Client: My target is a DUF5679 domain-containing protein: MNEPTPSGPAPTQPSPVMGYCVKCREKRTMKDAKEVTMPGKGGERRAMKGVCEKCGTGMYRILGKK

My starting antibody Fv is: VH: EVQLQQSGTVLARPGASVKMSCKASGYTFALYGMHWVKQRPGQGLEWIGTIHAFNGYLSYNQKFKGKAKLTAVTSASTAYMEVSSLTNEDSAVYYCTRMLNDEEDDEEYWGQGTSVTVSS VL: DVLMTQTPLSLPVSLGDQASISCRSSQSVLNSNGNTLLEWYLQKPGQSPKLLIYKASNRESGVPDRFSGSGSGTDFTLKISRVEAEDLGVYYCFQSRRGFTFGGGTKLEIK

This is the structural model for those sequences.
Amino acid sequence: MNEPTPSGPAPTQPSPVMGYCVKCREKRTMKDAKEVTMPGKGGERRAMKGVCEKCGTGMYRILGKK
Amino acid sequence: EVQLQQSGTVLARPGASVKMSCKASGYTFALYGMHWVKQRPGQGLEWIGTIHAFNGYLSYNQKFKGKAKLTAVTSASTAYMEVSSLTNEDSAVYYCTRMLNDEEDDEEYWGQGTSVTVSS
Amino acid sequence: DVLMTQTPLSLPVSLGDQASISCRSSQSVLNSNGNTLLEWYLQKPGQSPKLLIYKASNRESGVPDRFSGSGSGTDFTLKISRVEAEDLGVYYCFQSRRGFTFGGGTKLEIK
């Protein structure tokens, strides 16, 4: 029984992705969140892209920032 | 290096329209809102509105609804503002600015301003 | 719709003086995440405005530590210890919690 440490994605609920909603002007849970790559300062950046769960406004969150 | 380069000085007649531009470079244009600010000679700053190219979000100061129209062309990294039905009260310097938002640890940047003079 | 009231309208100083500028909002500019959406700008003659302070008290990169922002709720203060010639110009407070509103400005000038 030599199963590697946690192998493959289990069907788990991902943690909620939070982002800033420019319409609500506060952090909101991002619905339909999906990782994308975008150009940015210092090269390409990873980001989450989705919509505000409250108002439906498009949202993003740059990954790897403070 | 981030730059916001605005279009040149405009001399216009009353009743005309002017469309000015703000070309962004050095960052991903779509990720940030572009705000527009008016300043009449010797007067303070007045917020006009914002456009977020990423999601198409628009918000206007009620004073400028119907007077100013904000658009953007993401492939050209350029925001535009059209001011219509010009009067002497529209003579001003107009700035574009990429303002901070609550979640970003980025710097804020301002264009150099576009001077509009409306005269008969 | 949040109104921003700055005082004084004009603040004459001698170089080396301490300066204090007040900004009052008609409503709280605190968001539900605990951030105060209040900024201070300086506009020097012939230049675009420059951000000095964000979230009421945080200095923007490159801003000297003689600038400090304070306040909470609806009352905010910008202080400048030992005013220098490069500090002269017009200061604006700005809120972005509900709409976007500049204060009327405070001109810092040599008396």

How does it sit?

Consultant: The structures and binding effects here are computed estimates, not measurements. Numbering runs sequentially along each chain. Heavy L31 and F54 rest against target M38 and Y60, heavy N55 hydrogen-bonds to the backbone of target G58, and heavy CDR3 lies on target Y20. The light chain holds target R25 through K27, with a salt bridge from light R97 to target E26.

Client: The first trial combines heavy D105Y with light L37V and G99A. The original heavy residue grazes target K65, and both light residues graze target R25. Is this predicted to strengthen, weaken or preserve binding?

Consultant: It weakens it greatly, by this estimate. No reliable pose emerges, and such faint contacts don't explain why.

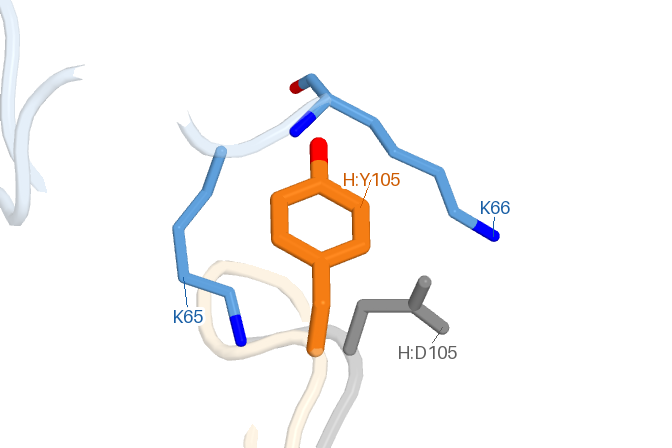
Heavy D105Y overlaid on the earlier pose near target K65 and K66, with the old side chain gray, the new one orange and target residues blue. Throughout, dashed lines are the polar contacts of just the one model drawn; the discussion ignores those that don't recur across predictions.

Client: Heavy Y57 lies against target V22 and K23, heavy D102 against target Y20, and light R97 pairs with target E26. How should heavy Y57L and D102G with light R97F rank?

Consultant: Far below the working design, with no dependable pose predicted. Losing the salt bridge and loosening heavy CDR3 with glycine could both contribute.

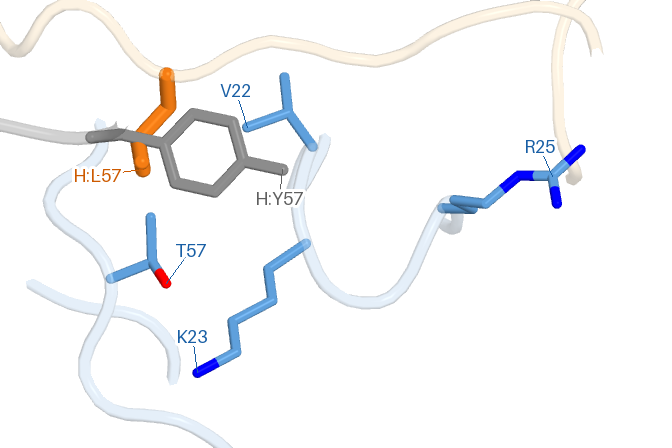
Heavy Y57L with target V22, K23, R25 and T57.

Client: Might the variant with heavy N55D, S59A and D105E be expected to bind more poorly? The original residues respectively bond to target G58, brush target R25 and brush target K65.

Consultant: Yes, poorer binding is expected, and the placement is uncertain. Aspartate lacks asparagine's side-chain hydrogen-bond donor, which may matter beside the target backbone.

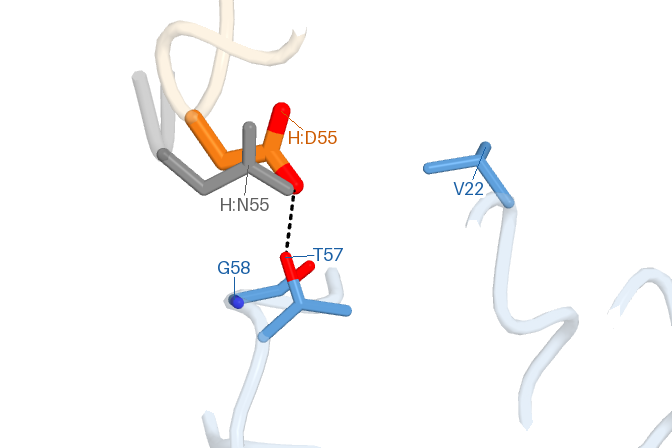
Heavy N55D with target V22, T57 and G58.

Client: Heavy E108 makes no lasting target contact. What is your estimate for E108D?

Consultant: Stronger predicted binding, so it enters the working design. The aspartate also stays clear of the target. Heavy L31 gains target I62, while heavy T28 loses its grip on target P39 and heavy N101 on target Y20. The benefit is presumably indirect, perhaps through loop shape.

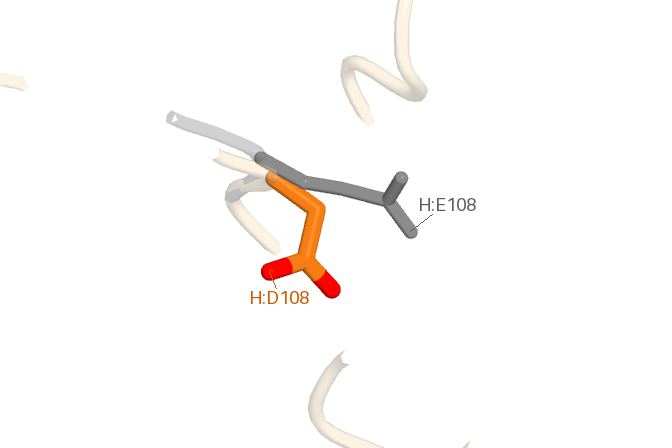
Heavy E108D, with the old binder overlaid on the new pose and no target residue close enough to draw.

Client: Heavy F54 now sits on target M59 and Y60. Where does F54W rank?

Consultant: About level in the prediction, so phenylalanine stays. Tryptophan keeps those contacts and adds target G58, suggesting that a larger ring fits but offers little.

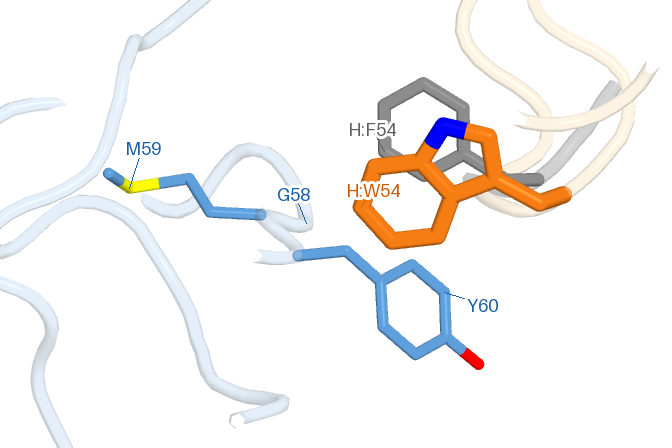
Heavy F54W with target G58, M59 and Y60.

Client: Heavy H52 touches target V22, heavy N55 bonds to target G58, and heavy N101 skims target Y20, V22 and R25. Might the variant with heavy H52L, N55L and N101I be expected to bind more poorly?

Consultant: No; it is predicted to bind better, and all three substitutions carry forward. Heavy L55 spreads across target G58, M59 and Y60, while heavy L52 only brushes target V22 and Y60. Heavy I101's backbone and heavy D102's charge engage target R25, and heavy E104 reaches target Y60 and K65. Covering nonpolar surface plausibly helps, though the credit is shared.

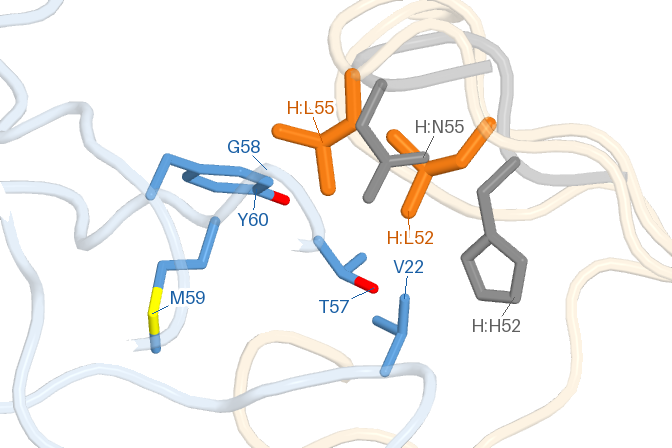
Heavy N55L and H52L with target V22, T57, G58, M59 and Y60.

Client: What do heavy M99F and D102A with light N33S do? Heavy M99 has no stable contact, heavy D102 meets target Y20 and R25, and light N33 holds target E26 and the K27 backbone.

Consultant: They weaken binding sharply, by this estimate, leaving no trustworthy pose. Alanine cannot form the salt bridge, and serine may be too short for the backbone bond.

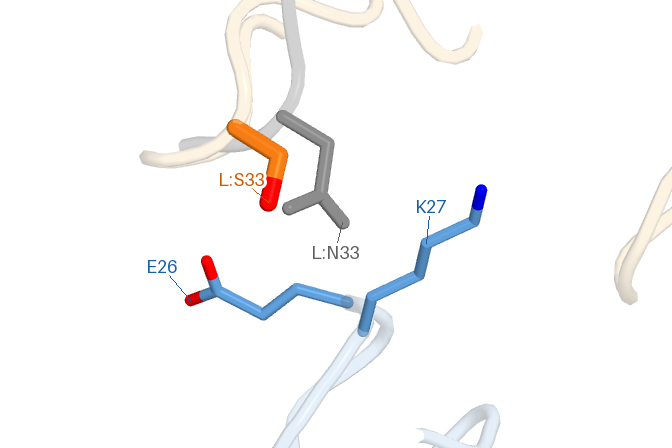
Light N33S with target E26 and K27.

Client: How should heavy F54L, D102I and E104L rank? Heavy F54 covers target M38, K49 and Y60, heavy D102 pairs with target R25, and heavy E104 holds target Y60 and K65.

Consultant: Far below the working design, as modelled. Heavy L54 keeps target M38 and Y60 and bonds to target K49 through its backbone, but heavy I102 disengages and heavy L104 moves to target Y20. Both salt bridges vanish, along with other bonds to target R25, so this loop may need polar groups.

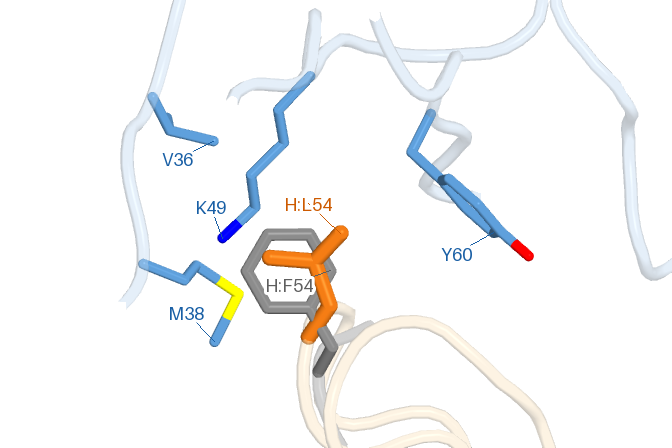
Heavy F54L with target V36, M38, K49 and Y60.

Client: Is the variant with heavy Y32R, D102F and E104A predicted to bind more poorly? Heavy Y32 lightly touches target Y60, I62 and K65, and the two acids pair with target R25 and K65.

Consultant: Yes, much poorer binding is expected, without a convincing pose. Removing acids and adding arginine probably suits this basic surface badly.

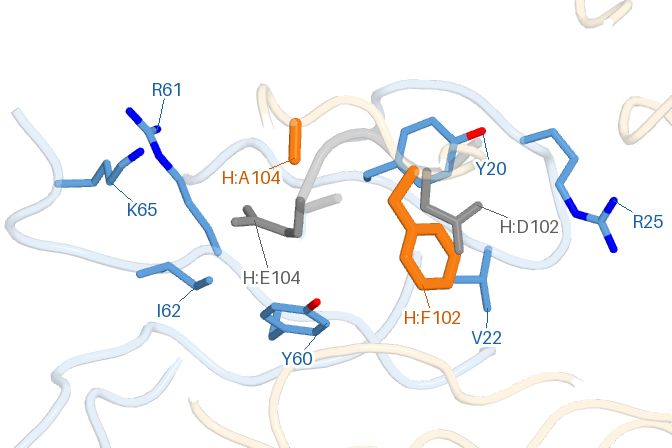
Heavy D102F and E104A with target Y20, V22, R25, Y60, R61, I62 and K65.

Client: Heavy T28 skims target P39 through K41, heavy A53 has no regular partner, and light F100 rests on target R25. What about heavy T28S and A53P with light F100Y?

Consultant: Much weaker predicted binding. Heavy S28 hydrogen-bonds to target R45 and light Y100 to target R25, but heavy Y57 leaves target K23 and heavy E104 leaves target Y60. The proline makes no lasting contact and might distort its loop; the contacts alone don't explain so large a drop.

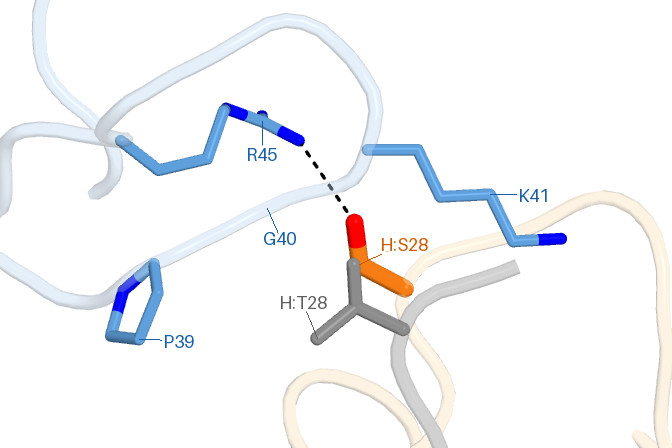
Heavy T28S with target P39, G40, K41 and R45.

Client: Heavy G33 has no consistent target contact. Where does G33E rank?

Consultant: Below the working design in the prediction. Glutamate touches target V22 and forms a salt bridge with target R25, but heavy I101 and D102 lose that arginine, and heavy E103 loses target Y20. The newcomer apparently displaces heavy CDR3.

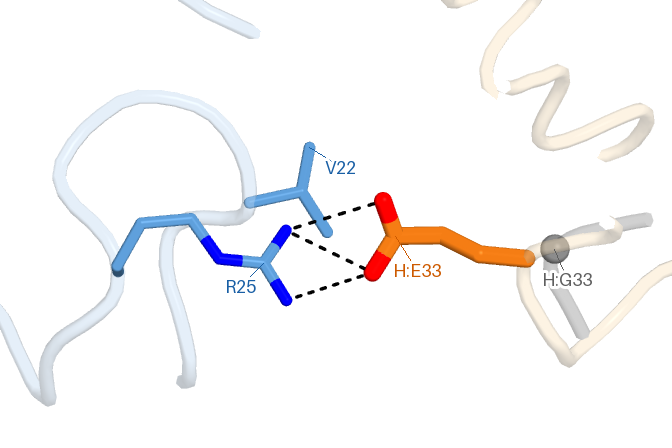
Heavy G33E with target V22 and R25.

Client: Heavy I101's backbone bonds to target R25, heavy D102 meets target Y20 and R25, and light S32 bonds to target E26. Might the variant with heavy I101T and D102S and light S32G be expected to bind more poorly?

Consultant: No; better binding is predicted, and all three join the working design. Heavy T101 makes backbone bonds to target Y20 and R25. Heavy S102 keeps target Y20 and trades the salt bridge for a hydrogen bond to target Y60, while light G32 retains the backbone bond to target E26. Heavy T28 also gains target R45. Smaller residues may let the loops settle better, though no substitution is isolated.

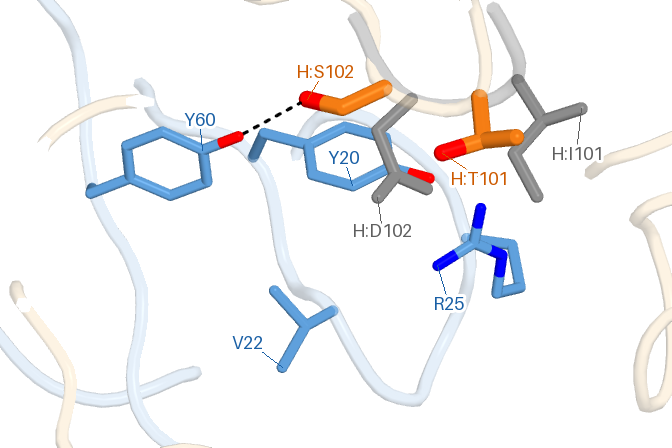
Heavy D102S and I101T with target Y20, V22, R25 and Y60.

Client: What is your estimate for heavy L31M, E104V and D106W? Heavy L31 contacts target M38, R45 and I62, heavy E104 lies along target Y60 through I62, bonding to the I62 backbone, and heavy D106 touches target K65.

Consultant: Greatly weakened binding, by this estimate. Heavy M31 adds target Y60, but heavy V104 and W106 both disengage. Losing the acidic stretch's hold probably outweighs the gain.

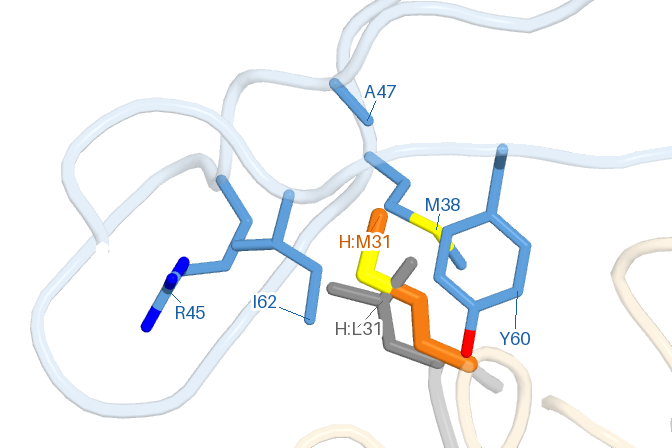
Heavy L31M with target M38, R45, A47, Y60 and I62.

Client: Heavy T28 now touches target M38 and hydrogen-bonds to target R45. How should T28I rank?

Consultant: Below the working design, as computed. Isoleucine leans on target G40 and R45 but has no hydroxyl for that bond, a likely cost. Heavy S102 also loses its bond to target Y60.

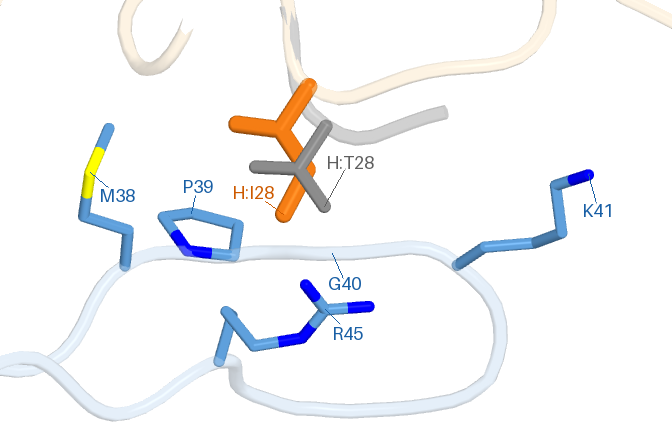
Heavy T28I with target M38, P39, G40, K41 and R45.

Client: Is the variant with heavy L52R, L55I and S102N predicted to bind more poorly? All three current residues contact target Y60. Heavy L55 also covers target V22, K49, G58 and M59, and heavy S102 touches target Y20.

Consultant: Yes, poorer binding is expected. Heavy R52 adds target V22 and bonds to target Y60, but heavy N102 loses that tyrosine and heavy I55 loses target K49. Heavy T101 and E104 also drop bonds to the target, hinting that the bulkier residues unseat heavy CDR3.

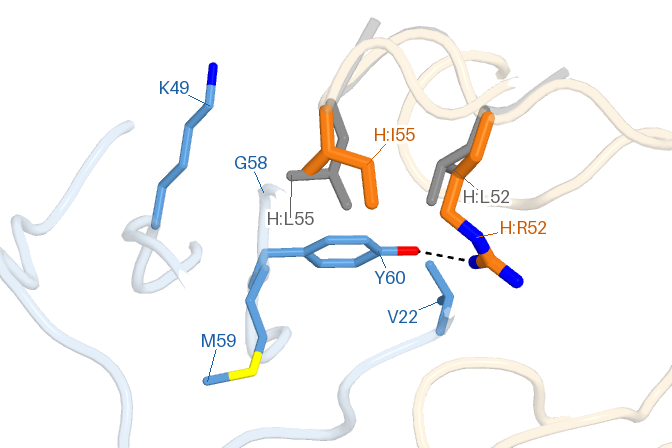
Heavy L55I and L52R with target V22, K49, G58, M59 and Y60.

Client: Take heavy T28I, G33E and L55N. Heavy T28 bonds to target R45, heavy G33 has no partner, and heavy L55 covers the patch around target M59. Is predicted binding stronger, weaker or similar?

Consultant: Weaker, by this estimate. Heavy I28 touches just target G40, heavy E33 again reaches target V22 and R25, and heavy N55 retreats to target G58, bonding to its backbone. The new polar contacts seem not to repay the lost packing.

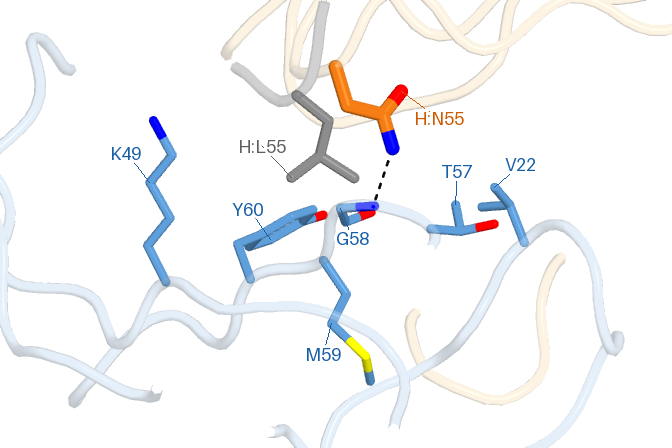
Heavy L55N with target V22, K49, T57, G58, M59 and Y60.

Client: How should heavy T28F and L55N with light G32S rank? Heavy T28 holds target M38 and R45, heavy L55 covers that same patch, and light G32 bonds to target E26.

Consultant: Far below the working design, as predicted. The pose shifts: heavy F28 lands on target V36 and M38, heavy N55 bonds to target T57, and light S32 lets go. Heavy L31 loses target M38 and R45, so several anchors seem to slip together.

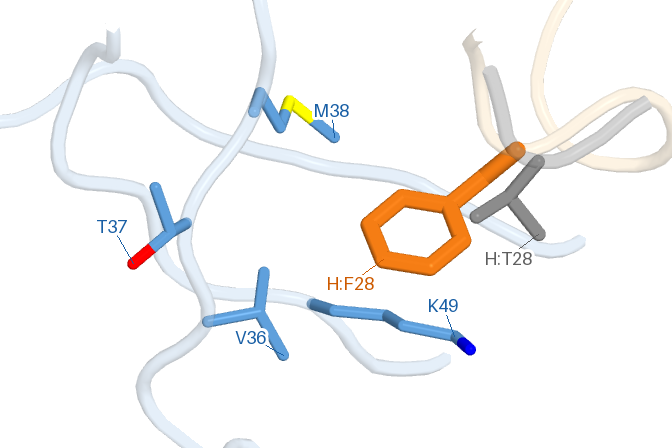
Heavy T28F, with the old binder overlaid on the new pose, near target V36, T37, M38 and K49.

Client: Might the variant with heavy L55N alone be expected to bind more poorly? The leucine spans target V22, K49 and G58 through Y60.

Consultant: Yes, much poorer binding is expected, with no credible pose. This isolates the position and suggests that the working design depends on its nonpolar packing.

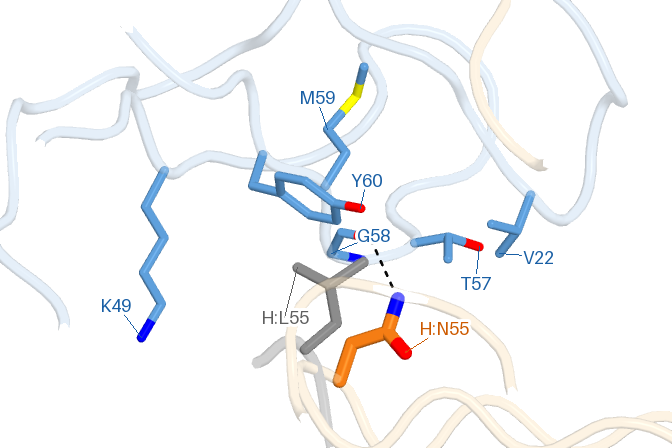
Heavy L55N with target V22, K49, T57, G58, M59 and Y60.

Client: Which design comes out best, and what does this target want?

Consultant: The best carries heavy H52L, N55L, N101T, D102S and E108D with light S32G. Its predicted binding is far better than the start's, with moderate confidence in the interface. Its sequence is: VH: EVQLQQSGTVLARPGASVKMSCKASGYTFALYGMHWVKQRPGQGLEWIGTILAFLGYLSYNQKFKGKAKLTAVTSASTAYMEVSSLTNEDSAVYYCTRMLTSEEDDEDYWGQGTSVTVSS VL: DVLMTQTPLSLPVSLGDQASISCRSSQSVLNGNGNTLLEWYLQKPGQSPKLLIYKASNRESGVPDRFSGSGSGTDFTLKISRVEAEDLGVYYCFQSRRGFTFGGGTKLEIK

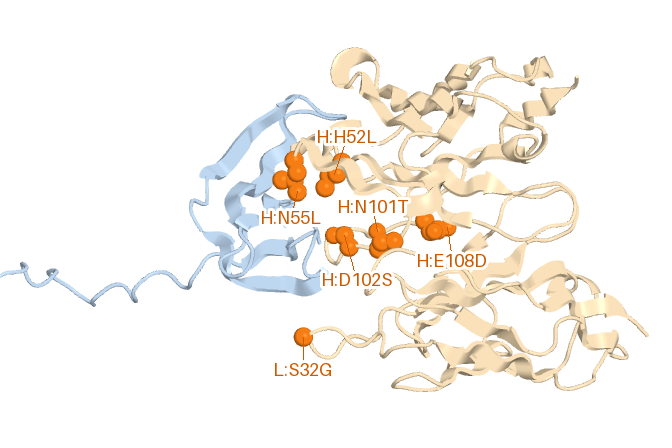
The whole final complex, with the target pale blue, the binder pale orange and side chains that differ from the start as orange spheres.

Consultant: The predictions favor nonpolar cover around target M38, M59 and Y60: leucine at heavy 55 and an aromatic ring at heavy 54, flanked by heavy L31 and L52. They prefer threonine to isoleucine at heavy 28, beside target R45, and glycine to glutamate at heavy 33. The shorter acid at heavy 108 helps without touching the target.

From combined substitutions, and so less certainly, they favor small polar residues at heavy 101 and 102, facing target Y20, R25 and Y60, and acids at heavy 104 and 106, along target Y60 through K65. The light chain's hydrogen bonds to target C24 through K27 look worth keeping. They argue against asparagine at heavy 55, hydrophobic replacements for heavy CDR3's acids, and new contacts that displace existing ones.